User: What chemical problem does this site on a Clostridium DUF6483 family protein pose for a nanobody?

Target: MLKSNNDSKVKININSNGNDAFKILFTKLVFYKDYNKAEDMLFKELEENKSEEIYDIGLEFYESLKKIDEEELLKSDFSLEEVLRGIEDLKRIMNSEI

Starting nanobody: EVQLVESGGGLVEAGGSLRLSCVASGLTSFDGAMAWFRQVPGQEREFVSHIRRYGRKQYYADSVKGRFTISRDNAKNAMYLQMNELKPDDTAVYYCAAIDESENGLRRPEDYDFWGQGTQVTVSS

The two are predicted to dock like this:
Amino acid sequence: MLKSNNDSKVKININSNGNDAFKILFTKLVFYKDYNKAEDMLFKELEENKSEEIYDIGLEFYESLKKIDEEELLKSDFSLEEVLRGIEDLKRIMNSEI
Amino acid sequence: EVQLVESGGGLVEAGGSLRLSCVASGLTSFDGAMAWFRQVPGQEREFVSHIRRYGRKQYYADSVKGRFTISRDNAKNAMYLQMNELKPDDTAVYYCAAIDESENGLRRPEDYDFWGQGTQVTVSS
């Protein structure tokens, strides 16, 4: 972690605790290349606790996967088509409240 | 107790369309996926399509891509398969399948825990 969580010192934020737990678990799934499980966790979190921070994390996830060779993605049962569709699905879910 | 009930099968001429439905009951949620498989007598079940619970993420077998569309209504615990431009080779018993956990792959029959009874689709030439 690059720095300490500022929210722990100042106030109770109704969105803070869920996001920290999500970040830890999501990062672990991505590290082990469990991309389908990571994707499921991401959209589950957005359906339950929609937030701009989780959306940004999801976008970073997909953008990083664009840089991975298709053959390597296929080893994790993923694909560039899934990445591109995932980005579109992220945009759609964030726009549904507006 | 989990039950999956398919409907919408029937006889259709080549080039025609059918819409299959599967309604699930008995589970509080399907966190993983629902899928369609098909089987011709004497052959193994063939993956057709799946749709994940979250994000409505979809995957199709190459043989049906562009012609079939899977969709899901989470409020009704229902899944649908719109089958367009049907070919005689699409003739089979179509099975609804489900799994209540997030997993990788989800394209093999052994990946799914719950199965419907099947609905016959027959495409005449």

Reply: The site is mostly helical and crowded with charges, with a few greasy side chains among them. A binder must pair with charges that water already satisfies while finding nonpolar surface to cover. All structures and effects here come from computer prediction rather than measurement. Numbering runs sequentially along each chain, not by an antibody scheme.

User: Do the binder mutations G55A+S102L improve recognition of the target?

Reply: No, predicted recognition is about the same, so neither is kept. In CDR2, Ala55 meets target Glu39. In CDR3, Leu102 trades serine's hydrogen bond to target Asp40 for packing against Asp40 and Met41. Contacts with target Glu81 and Arg85 disappear, perhaps offsetting any gain.

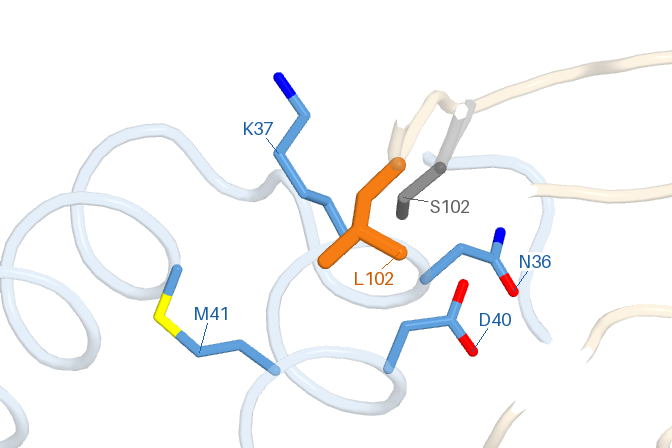
S102L near target Asp40 and Met41, with the old side chain gray, the new one orange and target residues blue. Throughout, dashed lines are the polar contacts of just the one model drawn; the description keeps to bonds found in a majority of the models.

User: Estimate whether R52K+Y54R+N104H improves, impairs or maintains binding.

Reply: It likely impairs binding, and the starting design stays. No reliable pose emerges. Originally, binder Arg52 pairs with target Asp40, Tyr54 lies against Phe43, Lys44 and Glu47, and Asn104 hydrogen-bonds to Asn36. Disturbing any of these could be responsible.

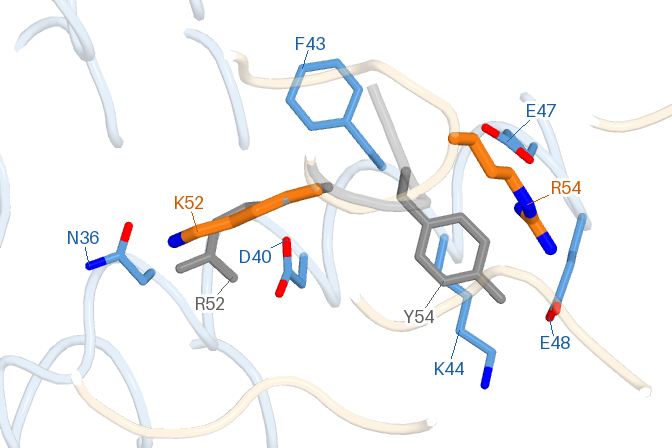
Y54R and R52K laid onto the earlier pose, near target Asp40, Phe43 and Lys44.

User: Would Y54A+R107I be worth keeping?

Reply: No, predicted binding declines, and the model cannot place this variant with confidence. Alanine removes the binder's ring at 54, and isoleucine cannot replace the salt bridge from CDR3's Arg107 to target Asp77.

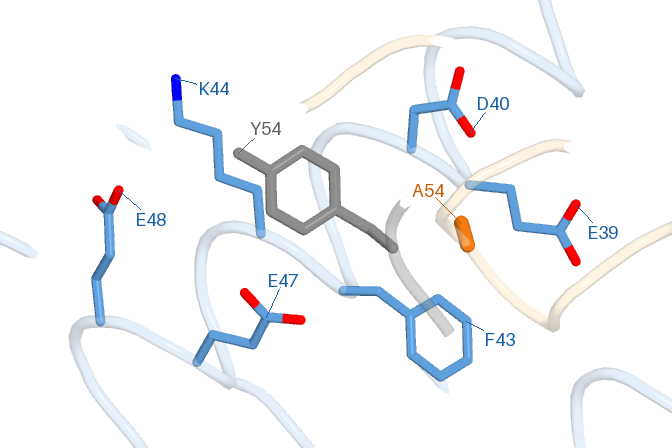
Y54A with target Phe43, Lys44 and Glu47.

User: With R52E+Y54S+Y59L, would the binder hold on more firmly?

Reply: No, less firmly by prediction, again with an uncertain pose, so these are dropped. Glu52 would plausibly repel target Asp40, and serine offers little packing surface. Binder Tyr59 only grazes target Arg85 to begin with.

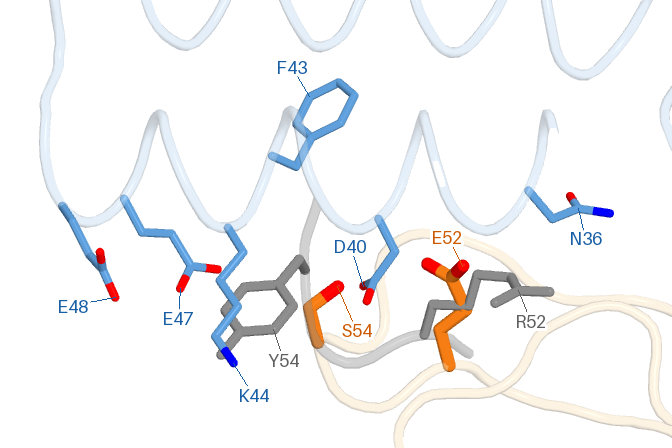
Y54S and R52E with target Asp40, Phe43 and Lys44.

User: Is Y54W+G55A better, worse or the same as the best design so far?

Reply: Far better in the predictions, and both mutations carry forward. Trp54 keeps tyrosine's contacts with target Phe43, Lys44 and Glu47 and adds Asp40, while Ala55 meets Glu39. The broad indole probably suits a surface made of a phenyl ring and the carbon stems of charged residues. Binder Lys57 also gains target Glu82, though Arg53 loses its salt bridge to Glu47.

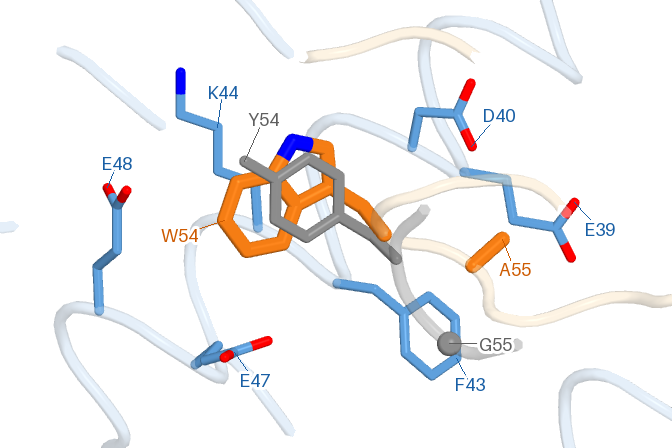
Y54W and G55A beside target Glu39, Asp40, Phe43, Lys44 and Glu47.

User: Does adding A55L+S102I+G105F improve recognition?

Reply: Yes, predicted recognition improves, making this the best design so far. Leu55 reaches target Phe43 and Asp89. Ile102 gives up a hydrogen bond to cover target Lys37, Asp40 and Met41, and Phe105 swaps a backbone bond to Asp77 for packing on Ser76 and Asp77. Binder Asn104 also gains bonds to the target backbone. More buried surface may explain the gain, but no single mutation can be credited.

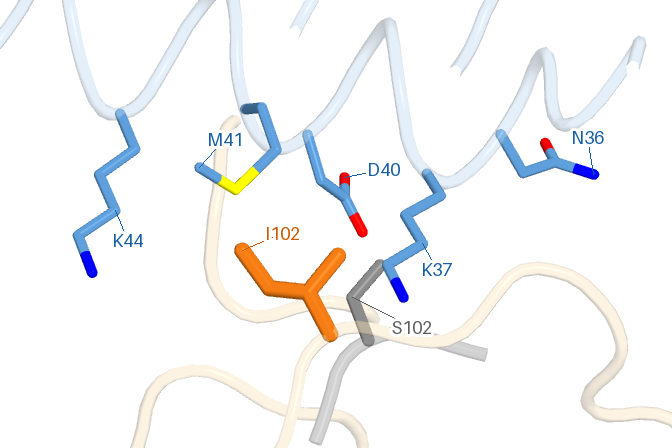
S102I against target Lys37, Asp40 and Met41.

User: What is the likely effect of L55F+N104S?

Reply: It likely impairs binding severely and is not kept. Phe55 touches more of the target, adding Arg92 and Ile93. Ser104, however, bonds with target Asp34 and Asn36 while losing asparagine's side-chain bonds to the backbone of Tyr35, Asn36, Lys37 and Ser76. The shorter side chain probably cannot span that network.

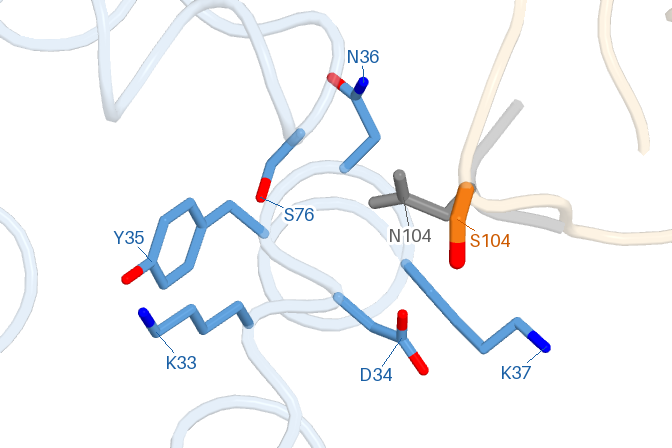
N104S among target Asp34, Tyr35, Asn36, Lys37 and Ser76.

User: If W54Y+I102S were adopted, would it be worth keeping?

Reply: No, predicted binding falls sharply. Ser102 regains its hydrogen bond to target Asp40 but leaves Lys37 and Met41, suggesting that nonpolar cover matters more here. Tyr54 still lies against target Asp40, Phe43, Lys44 and Glu47, so its contacts reveal no obvious loss.

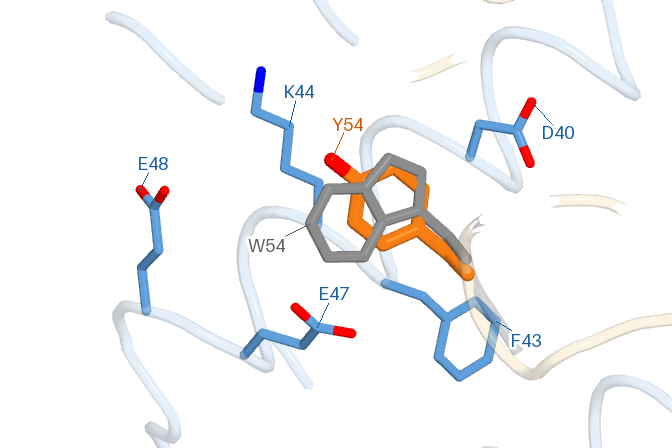
W54Y beside target Asp40, Phe43, Lys44 and Glu47.

User: Would K57A+I102V+N104S give a firmer hold?

Reply: No, the modelled hold is much weaker, and all three are dropped. Ala57 loses lysine's salt bridges to target Glu39 and Glu82, Val102 reaches only Asp40, and Ser104 again forfeits most of the backbone network. Binder Arg52 picks up both glutamates, apparently without making up the difference.

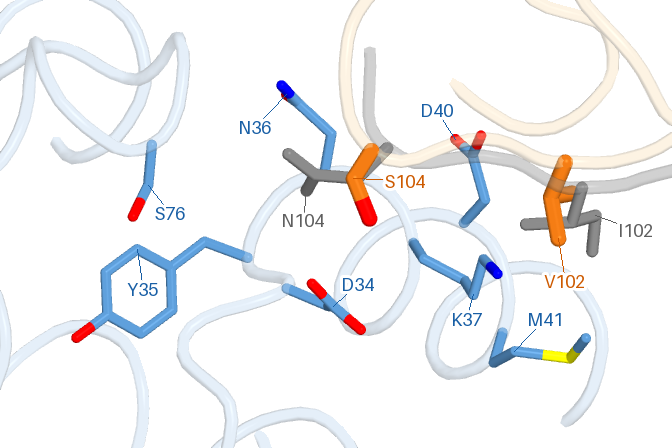
N104S and I102V near target Tyr35, Asn36, Lys37, Asp40 and Met41.

User: How does L55A+D100T compare with the best design so far?

Reply: Better, by prediction, and both carry forward. Ala55 leaves target Phe43 and Asp89, nestles against Glu39 and makes a backbone hydrogen bond to Asp40. CDR3 position 100 has no lasting target contact before or after. A closer CDR2 fit, or one less negative charge near an acidic site, could each contribute.

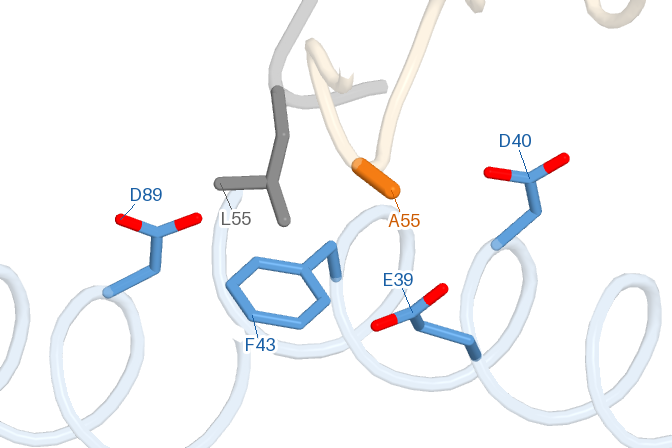
L55A with target Glu39, Asp40, Phe43 and Asp89.

User: Does R53W+K57R improve recognition?

Reply: No, predicted recognition worsens, so neither stays. Arg57 keeps the salt bridges to target Glu39 and Glu82 and adds Asp89, while binder position 53 makes no stable contact in either form. These contacts do not explain the decline.

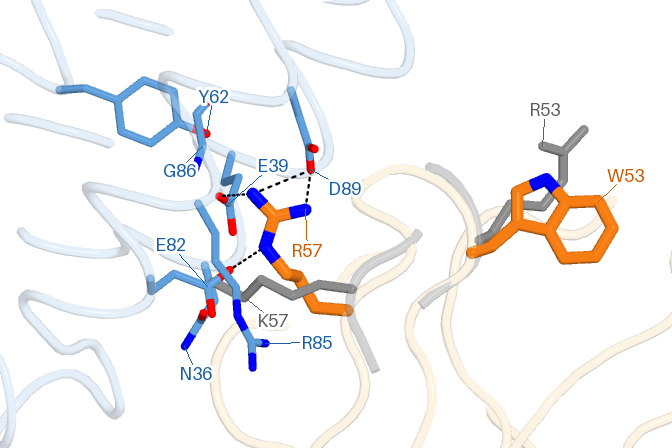
K57R and R53W, with target Glu39, Glu82, Arg85 and Asp89.

User: Would you expect R53W+I102Y to improve, impair or maintain binding?

Reply: It likely impairs binding greatly and is set aside. Trp53 again finds no steady partner. Tyr102 leaves target Lys37, Asp40 and Met41 for Asn36 and Asp77, and binder Asn104 loses bonds to the backbone of Tyr35 and Asn36. The ring may be too bulky for isoleucine's spot.

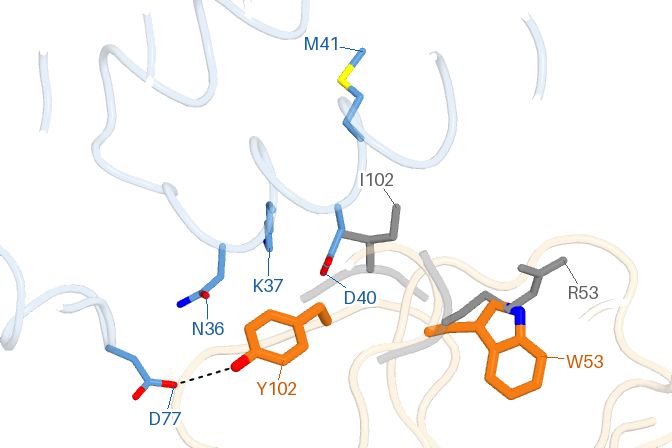
I102Y and R53W, with target Asn36, Lys37, Asp40, Met41 and Asp77.

User: Is D31I+W54Y worth adopting?

Reply: No, computed binding drops steeply. Ile31 removes CDR1's salt bridge to target Lys44. Tyr54 touches the same four target residues as tryptophan, though with a smaller ring. Either change could carry the cost.

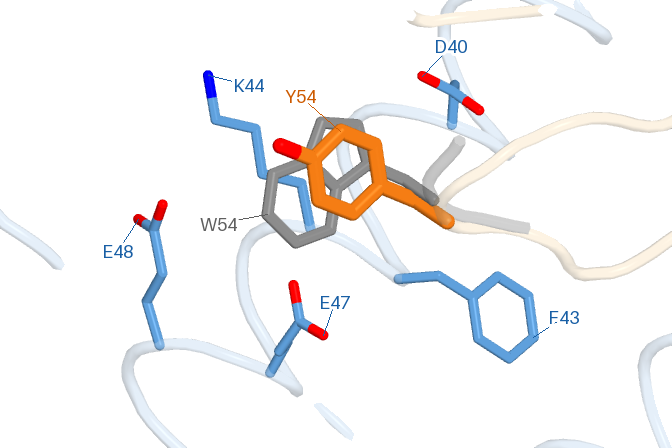
W54Y against target Asp40, Phe43, Lys44 and Glu47.

User: Would the binder grip more firmly with I102K+R107Y?

Reply: No, far less firmly in the model, so both are discarded. Lys102 loses all of isoleucine's packing, perhaps because target Lys37 repels it. Tyr107 merely brushes target Asp77, where arginine forms a salt bridge, and binder Asn104 again loses backbone partners.

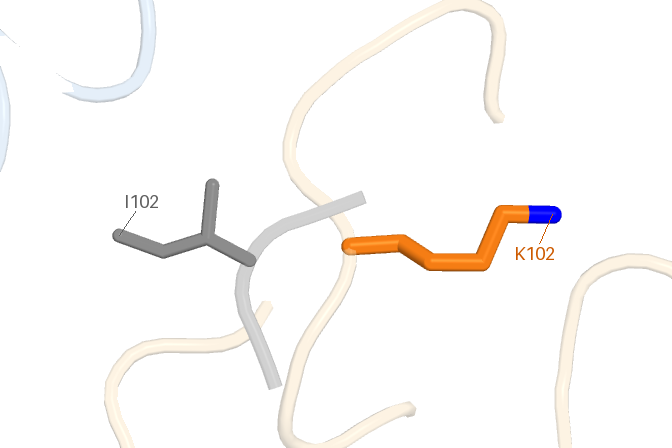
I102K, with the old binder laid onto the new pose and no target residue close enough to draw.

User: Is F105Y+L106M+R107Q better, worse or the same?

Reply: Much worse by prediction, and it is not kept. Tyr105 holds target Asp77 but loses Ser76, Met106 gives up leucine's faint touch on Asp77, and neutral Gln107 loses the salt bridge. Binder Asn104 also lets go of target Tyr35 and Ser76, suggesting that these CDR3 contacts support one another.

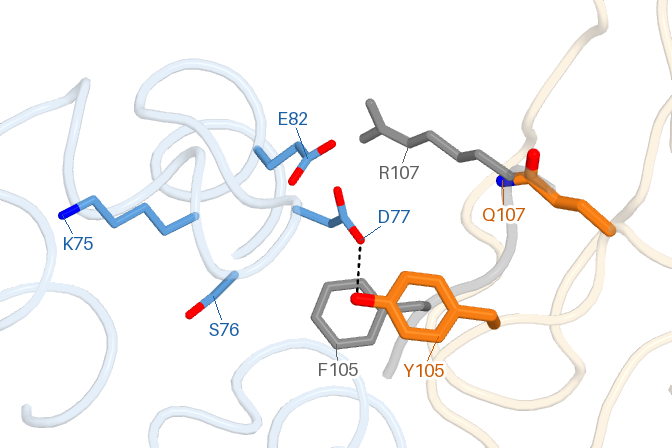
F105Y and R107Q near target Ser76 and Asp77.

User: Does W54N+K57N+Y59F improve recognition?

Reply: No, predicted recognition worsens greatly, and these are dropped. Asn54 abandons the patch around target Phe43 for a hydrogen bond to Asp89. Asn57 bonds to target Glu39 and Arg85 but cannot form salt bridges, and Phe59 loses a marginal touch on Glu82. Small neutral amides seem poor substitutes for a broad ring and a charge.

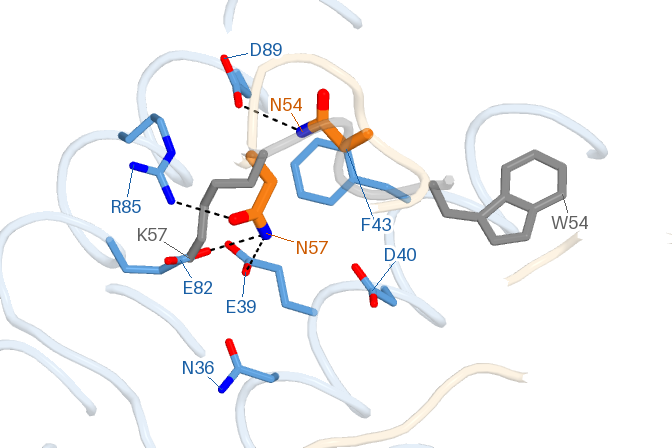
K57N and W54N, with target Glu39, Phe43, Glu82, Arg85 and Asp89.

User: Which design is best overall?

Reply: The one from the L55A+D100T round, which differs from the start by Y54W+G55A+D100T+S102I+G105F. Its predicted binding is far better than the start's, and its modelled interface is confident.

Final nanobody: EVQLVESGGGLVEAGGSLRLSCVASGLTSFDGAMAWFRQVPGQEREFVSHIRRWARKQYYADSVKGRFTISRDNAKNAMYLQMNELKPDDTAVYYCAAITEIENFLRRPEDYDFWGQGTQVTVSS

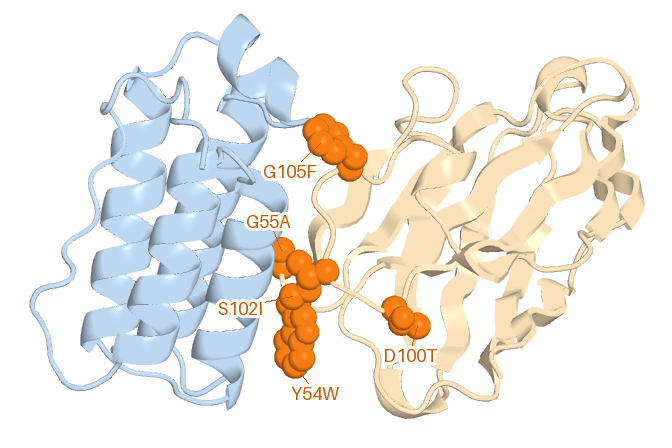
The final complex, with the target pale blue, the binder pale orange and side chains that differ from the start as orange spheres.

User: What does this target want from a binder?

Reply: The predictions favor close packing surrounded by matched charges. In CDR2, that means a broad tryptophan at 54 over target Asp40, Phe43, Lys44 and Glu47, with a small alanine at 55. In CDR3, they favor isoleucine at 102 over target Lys37 and Met41, asparagine at 104 to bond with the target backbone, and phenylalanine at 105 against Ser76 and Asp77. Around these, binder Arg52 pairs with target Asp40, Lys57 with Glu39 and Glu82, Arg107 with Asp77, and Asp31 with Lys44.

They disfavor shrinking 54 or 104, putting a polar, charged or aromatic residue at 102, and removing those paired charges. Extra contacts alone do not ensure a better prediction. Because every round combines mutations, each preference for a single position remains an inference.